# Side-chain swaps in a minibinder against an MmcQ/YjbR family protein

The site on this MmcQ/YjbR family DNA-binding protein from Streptosporangiaceae posed a problem of mixed chemistry. Aromatic rings lay among hydroxyl groups, acids and bases, so a binder had to cover greasy surface without stranding polar groups or crowding like charges. The starting binder was a 63-residue minibinder with three helices. All the complexes described here were modeled, and every binding outcome is a prediction drawn from those models, with nothing measured.

Target sequence: MNEDEFTRHALSLPEVEQTTAYGPWGFALKVRGKSFAFIAMDGDVAHVKATREEQAAWAAEDPAAFEPSYSAGRFGWVLVRLPRADSGDVRELLTEAWRLTAPKRLLPKLSDADL

Starting binder: MSEMFKEIVEFFEKEGGSDPEKRKEFEKILKEFQKRYENAKSPEEEKKVEFEFAMNVAILLSN

A model of the two together, with the target as the first chain:
């Protein structure tokens, strides 16, 4: 997976916006003002919101691509090494991050974004 | 301390410095990433440490 593929999938999800509101060092992906993913300026590393159980599962399955985010690891955030990660896995992780963050009324729209 | 580290510290002070719990966490992040920066073996590693410090601060502020 690369930065363009990551960003394209995130922006395909309902009501997702990309901003630099967290400084000049990368971009945030938000739904209704809440961040569910970050991508570093160099495009190699992203951080994606998950549950602690999902974080542990991703890190165990593919530790070369997925590991707990350092400070936010106890909040369930996952560090993704984009060049090492399977594109299908990252799309799944992003979709679940959106699901965790979006207001309930938006969830029905997700079936169209799964494509 | 590198120039980028100083900029990230200033960003945190501006956006989250008044929250005692976030400040406590920020101090842990800063301490760890200063250590990683000092142990970096190349300019490329130093830059990666700096970007990761920035991303961890951004994540902290998002919670």

Each candidate was built from the best design so far, called the parent, and compared with it. Swaps and their position numbers always refer to the binder.

Candidate 1. Four swaps, I to V at position 8, E to H at 32, R to K at 36 and N to D at 56, gave a far better predicted binder. V8 stayed against the target's W25, while H32 settled onto the target's Y70, which the glutamate had only grazed. Binder I29 also reached that ring, and binder E25 gained a hydrogen bond to the target's S71. Less promisingly, D56 gave up the asparagine's hydrogen bond to the S71 backbone, and K36 sat near the target's like-charged R81. Better coverage of the tyrosine may have outweighed these costs, though no single swap could be credited. This design became the parent.

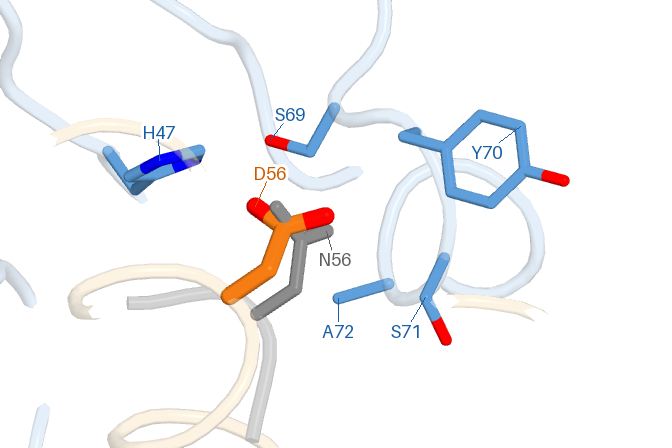
N to D at position 56 near target H47, Y70 and S71, with the old side chain gray, the new one orange and target residues blue. In every panel, a dashed line is a polar contact in that particular model; the description keeps to bonds found in a majority of the models.

Candidate 2. With H to R at position 32 and F to V at 51, the design ranked far worse. R32 still lay on the target's Y70, but V51 hardly reached the target's W25 and A40, where the phenylalanine had fitted closely. Binder E25 also lost its hydrogen bond to the target's S71. The small valine probably left a hydrophobic space unfilled, although the arginine may have shared the blame. The parent was kept.

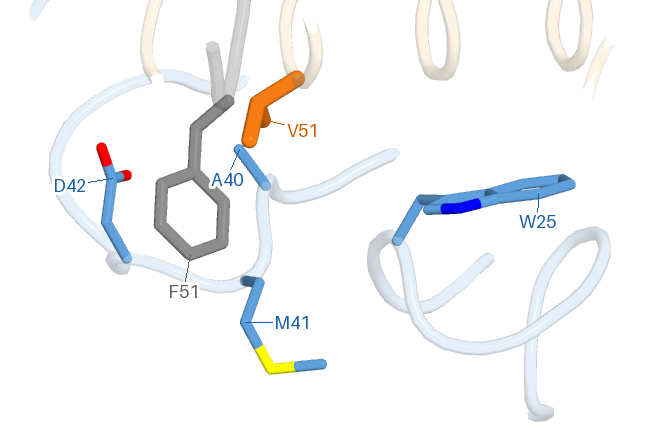
F to V at position 51, with target W25, A40, M41 and D42.

Candidate 3. M to L at position 4 was predicted to be very damaging and was discarded. Both side chains rested on the target's W25, and little changed elsewhere, so the contacts did not explain the loss. An unbranched, flexible methionine may simply follow the indole surface better than leucine.

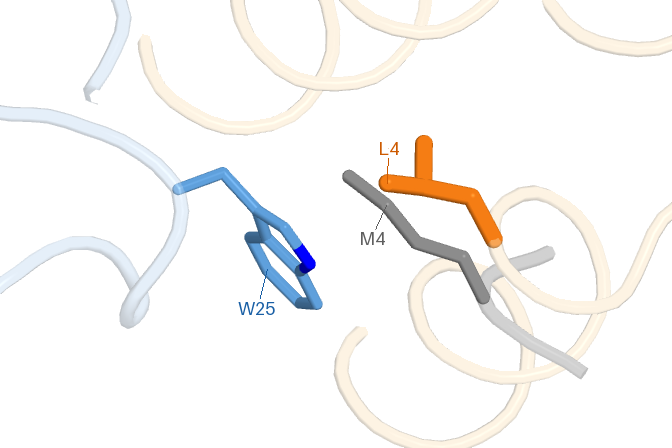
M to L at position 4 beside target W25.

Candidate 4. Combining M to Y at position 4, H to Y at 32, M to W at 55 and D to V at 56 produced a far poorer predicted binder. The model could not place it reliably, leaving no new contacts to read. In the parent, M55 had nestled against the target's W25, G26 and A40, where a tryptophan might not fit, but any of the swaps could have been responsible. None was retained.

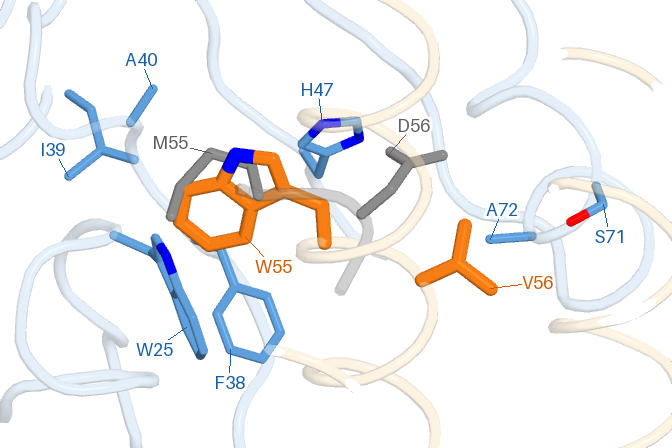
M to W at position 55 and D to V at 56, with target residues including W25, F38, A40 and H47.

Candidate 5. A to P at position 54 was predicted to weaken binding greatly. The proline kept the alanine's contact with the target's W25 and added one with Y22, but the whole binder shifted. Its M4 left the tryptophan, and its E25 left the target's S71. Proline cannot donate a backbone hydrogen bond, and it probably distorted the third helix. The parent stood.

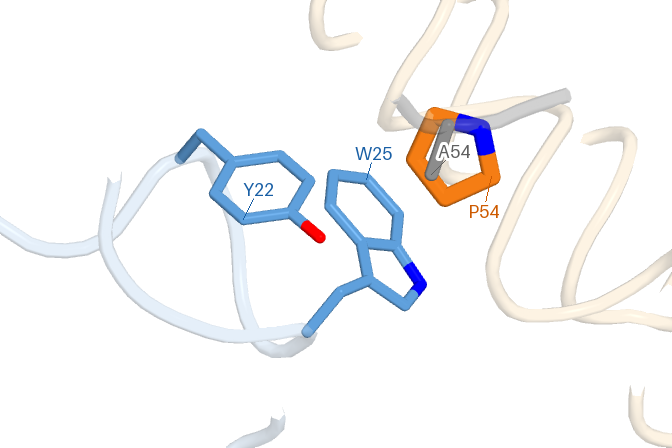
A to P at position 54 near target Y22 and W25, with the old binder laid onto the new pose.

Candidate 6. G to A at position 16, together with E to Q at 52, was predicted to be advantageous. Position 16 lay in a loop with no lasting target contact before or after. E52 had formed a salt bridge with the target's R81 while sitting close to its acidic D44. The neutral Q52 shed both interactions and stayed against the target's V45. Binder D56 gained a hydrogen bond to the target's H47, and binder A58 met the target's Y22 and F38. Relief of repulsion may have been worth more than the salt bridge, or alanine may have steadied the loop. Both swaps passed into the new parent.

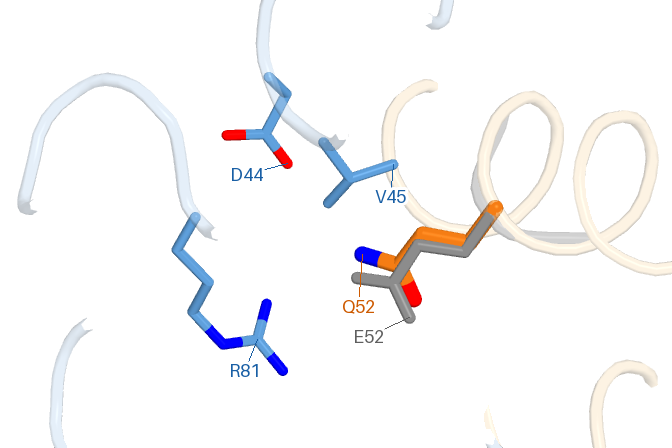
E to Q at position 52 among target D44, V45 and R81.

Candidate 7. After D to Q at position 56, the binder ranked far worse. The aspartate's hydrogen bond to the target's H47 disappeared, and the longer glutamine instead bonded to the target's S69 and leaned on Y70. The new contacts evidently did not compensate, which suggested that a short carboxylate suited this spot. D56 was kept.

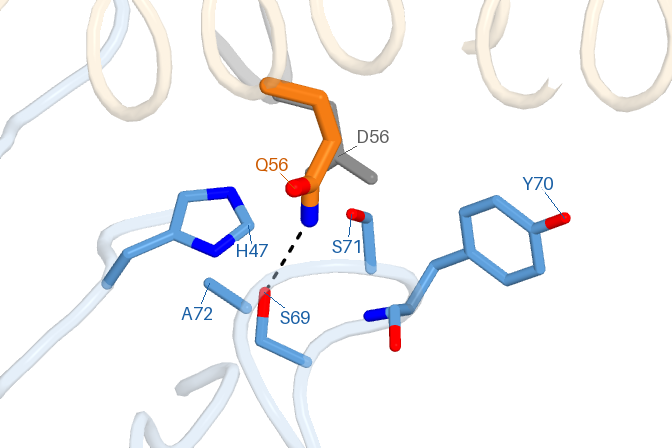
D to Q at position 56, with target H47, S69, Y70 and S71.

Candidate 8. The swaps V to I at position 8, H to E at 32, F to L at 51 and D to N at 56 were together predicted to be highly damaging. I8 and L51 still touched the target's W25, and E32 its Y70. However, N56 made no hydrogen bond to the target's H47, binder E25 lost its hold on the target's S71, and binder I29 left the tyrosine. Three swaps restored starting residues, so the result agreed with candidate 1 without isolating a cause. The set was dropped.

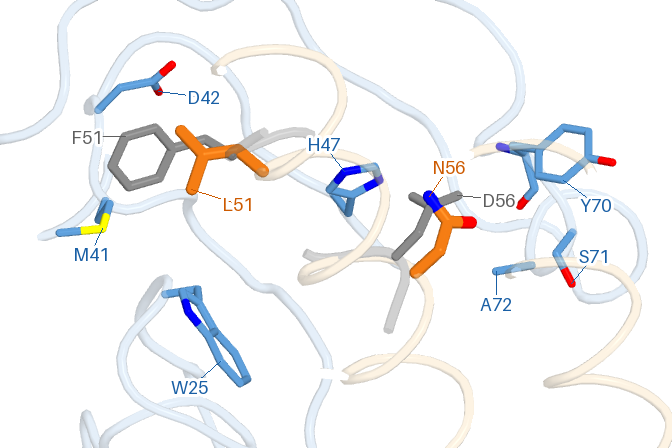
F to L at position 51 and D to N at 56, with target residues including W25, M41, D42 and H47.

Candidate 9. I to Q at position 29 with I to A at 59 made a poorer predicted binder. Q29 preserved the contacts with the target's Y70 and S71. A59 touched the target's H47 and W77 but no longer reached F38, and the hydrogen bonds from binder E25 and D56 were lost. A new salt bridge between binder E21 and target R74 did not rescue the design. Reduced hydrophobic burial at either position was a plausible cause, and both isoleucines stayed.

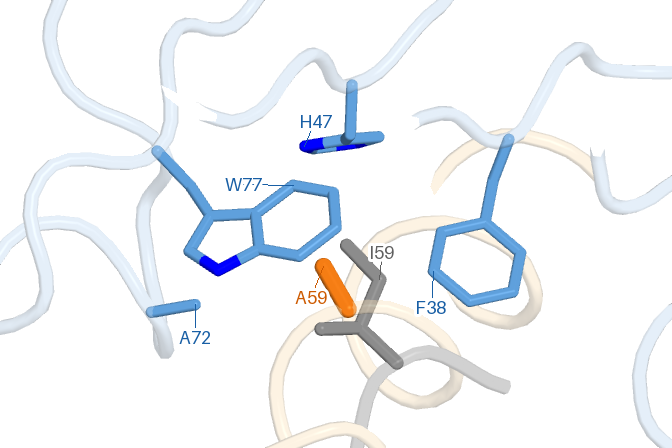
I to A at position 59, with target F38, H47, A72 and W77.

Candidate 10. M to L at position 55 ranked worse and was not adopted. Leucine kept the contacts with the target's I39 and A40, but traded W25 and G26 for F38 and H47. Since both side chains are hydrophobic, shape was the likely difference, with only the longer methionine extending to the tryptophan.

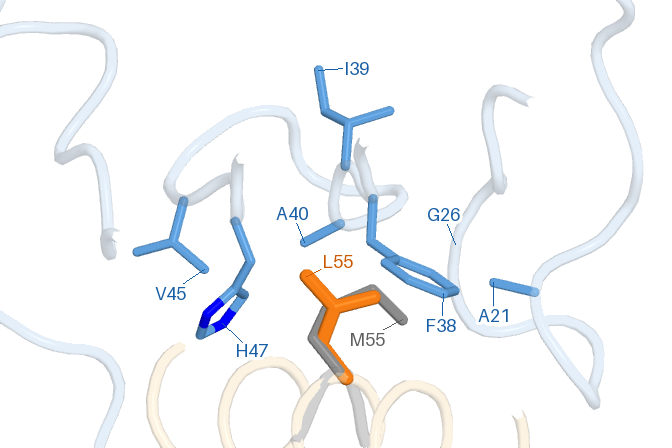
M to L at position 55, with target residues including G26, F38, I39, A40 and H47.

Candidate 11. A large weakening of binding was predicted for A to L at position 54, and no dependable pose emerged. The alanine's methyl group had sat directly against the target's W25, probably leaving too little room for leucine. Alanine remained.

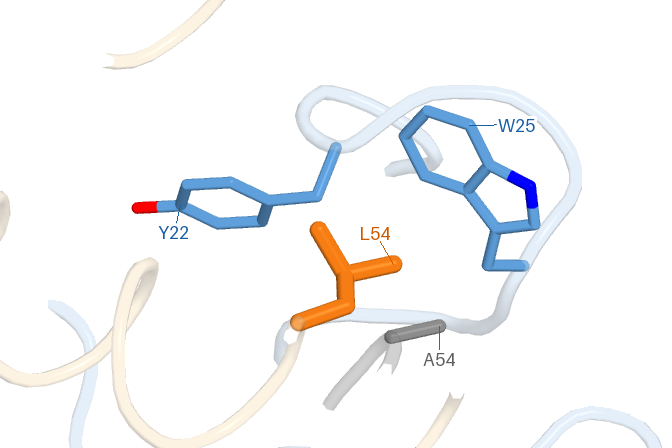
A to L at position 54 beside target Y22 and W25.

Candidate 12. The design carrying I to T at position 29 and D to W at 56 was a much poorer predicted binder, with an uncertain placement on the target. The swaps removed a hydrophobic partner of the target's Y70 and replaced the hydrogen-bond partner of its H47 with a bulky ring. Either could have upset the fit, and the parent was unchanged.

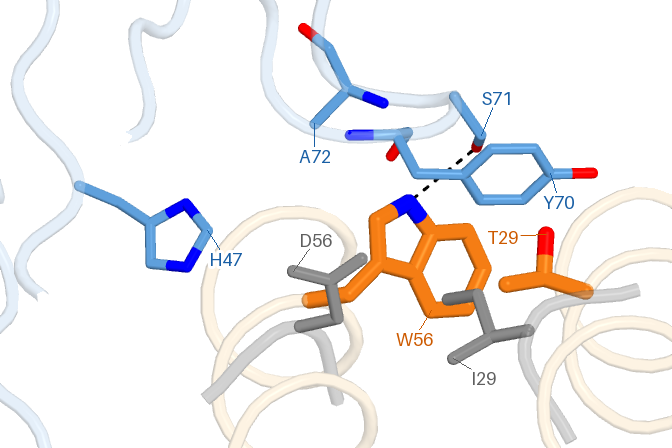
D to W at position 56 and I to T at 29, with target H47, Y70, S71 and A72.

Candidate 13. E to M at position 25 was predicted to weaken binding. Methionine still touched the target's S71 but could reproduce neither the hydrogen bond to it nor the salt bridge with the target's R74. Binder D56 also switched from the target's H47 to S71. This polar patch appeared to need more than surface contact, and the glutamate was retained.

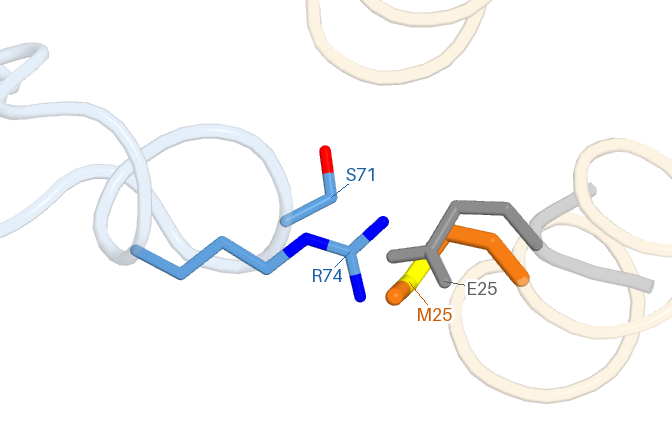
E to M at position 25 near target S71 and R74.

Candidate 14. Introducing I to Y at position 59 and L to R at 61 left the design ranking far worse, without a trustworthy pose. I59 had lain against the target's F38 and H47, and L61 against its Y22. Crowding by the tyrosine or loss of the leucine's nonpolar contact could have explained the result. Neither swap was carried forward.

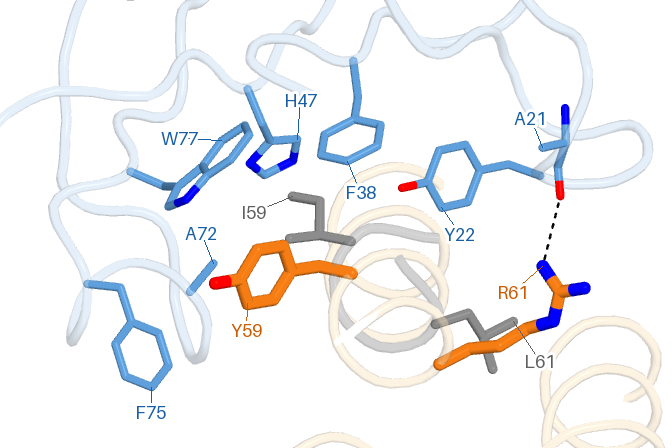
I to Y at position 59 and L to R at 61, with target residues including Y22, F38, H47 and W77.

Candidate 15. K to L at position 28 and K to R at 48 were jointly predicted to be very damaging. L28 removed a positive charge from near the target's R74 and only brushed its Y70, while R48 lay against the target's D44 as the lysine had. These changes looked harmless, and the few contacts lost elsewhere did not account for so large a drop. Both lysines stayed.

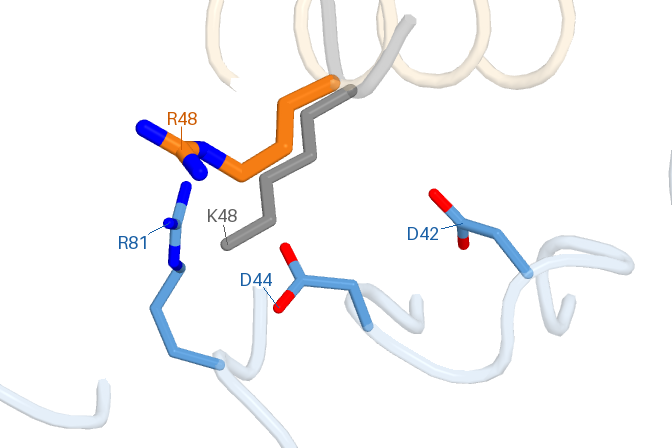
K to R at position 48, with target D42, D44 and R81.

Candidate 16. H to D at position 32 ranked far worse. The aspartate left the target's Y70 and hydrogen-bonded to its S71, while binder E25 lost that serine and the pose shifted. A short acid probably could not cover the tyrosine as the flat histidine ring had, and it may have competed with E25. The swap was set aside.

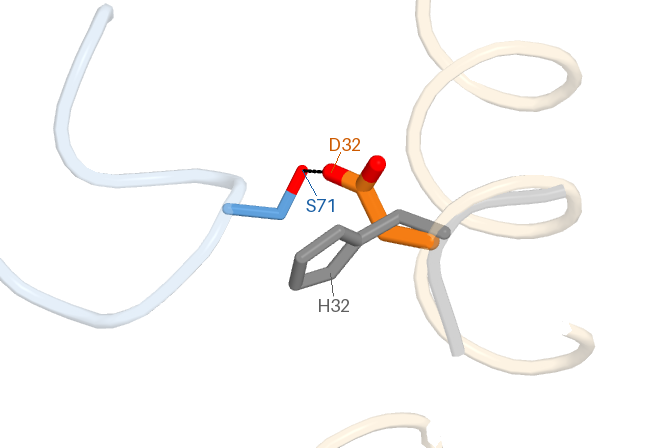
H to D at position 32 near target S71, with the old binder laid onto the new pose.

Candidate 17. N to K at position 39 yielded a better predicted binder. Neither residue made a sustained contact with the target, and the interface gained nothing, so the contacts offered no explanation. Lysine favors helices more than asparagine does and may have stabilized the second helix. This design became the parent.

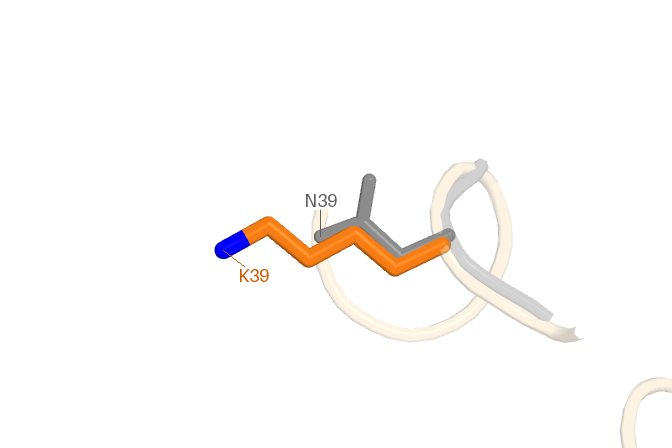
N to K at position 39, with no target residue close enough to be drawn.

Candidate 18. E to P at position 7 was predicted to weaken binding sharply. Both residues only skimmed the target's W25, but with proline, binder M4 lost that ring and binder F11 lost the target's G23. A disturbed first helix was the likely cause, which a new hydrogen bond from binder E50 to the tryptophan did not offset. The parent was kept.

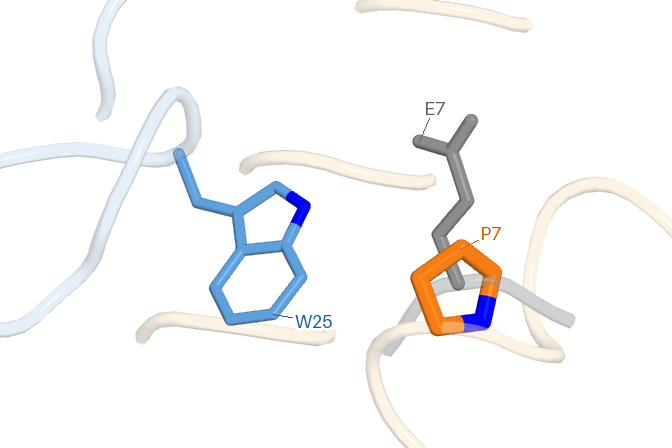
E to P at position 7 near target W25.

Candidate 17 was the best design overall, ranking far better than the start with a confidently modeled interface. It carried the swaps from candidates 1, 6 and 17, which left V8, A16, H32, K36, K39, Q52 and D56 in the binder.

Final binder: MSEMFKEVVEFFEKEAGSDPEKRKEFEKILKHFQKKYEKAKSPEEEKKVEFQFAMDVAILLSN

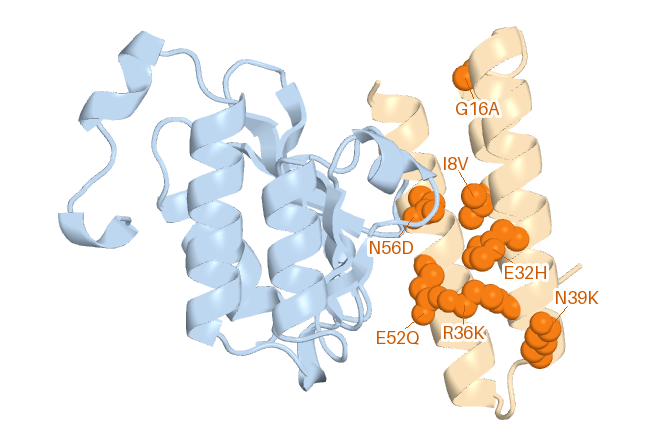
The whole final complex, with the target pale blue, the binder pale orange and side chains that differ from the start as orange spheres.

The predictions favored a closely fitted hydrophobic surround for the target's W25, supplied by binder M4, V8, F11, F51, A54 and M55. Methionine was preferred to leucine at 4 and 55, and position 54 appeared to need a small residue. On less direct evidence, a large ring suited position 51. Binder A58, I59 and S62 covered the target's F38, while I29 and H32 covered its Y70, with histidine clearly preferred to aspartate at 32.

Among the polar positions, the models favored glutamate at 25 for the target's S71 and R74, and aspartate at 56 for its H47. Near the target's D44, the best design had lysine at 48 and neutral glutamine at 52, though neither was tested alone. The predictions argued against prolines within the helices, added bulk at 54, 55, 56 or 59 (mostly tried in combination), and exchanging an established polar partner for a new contact nearby.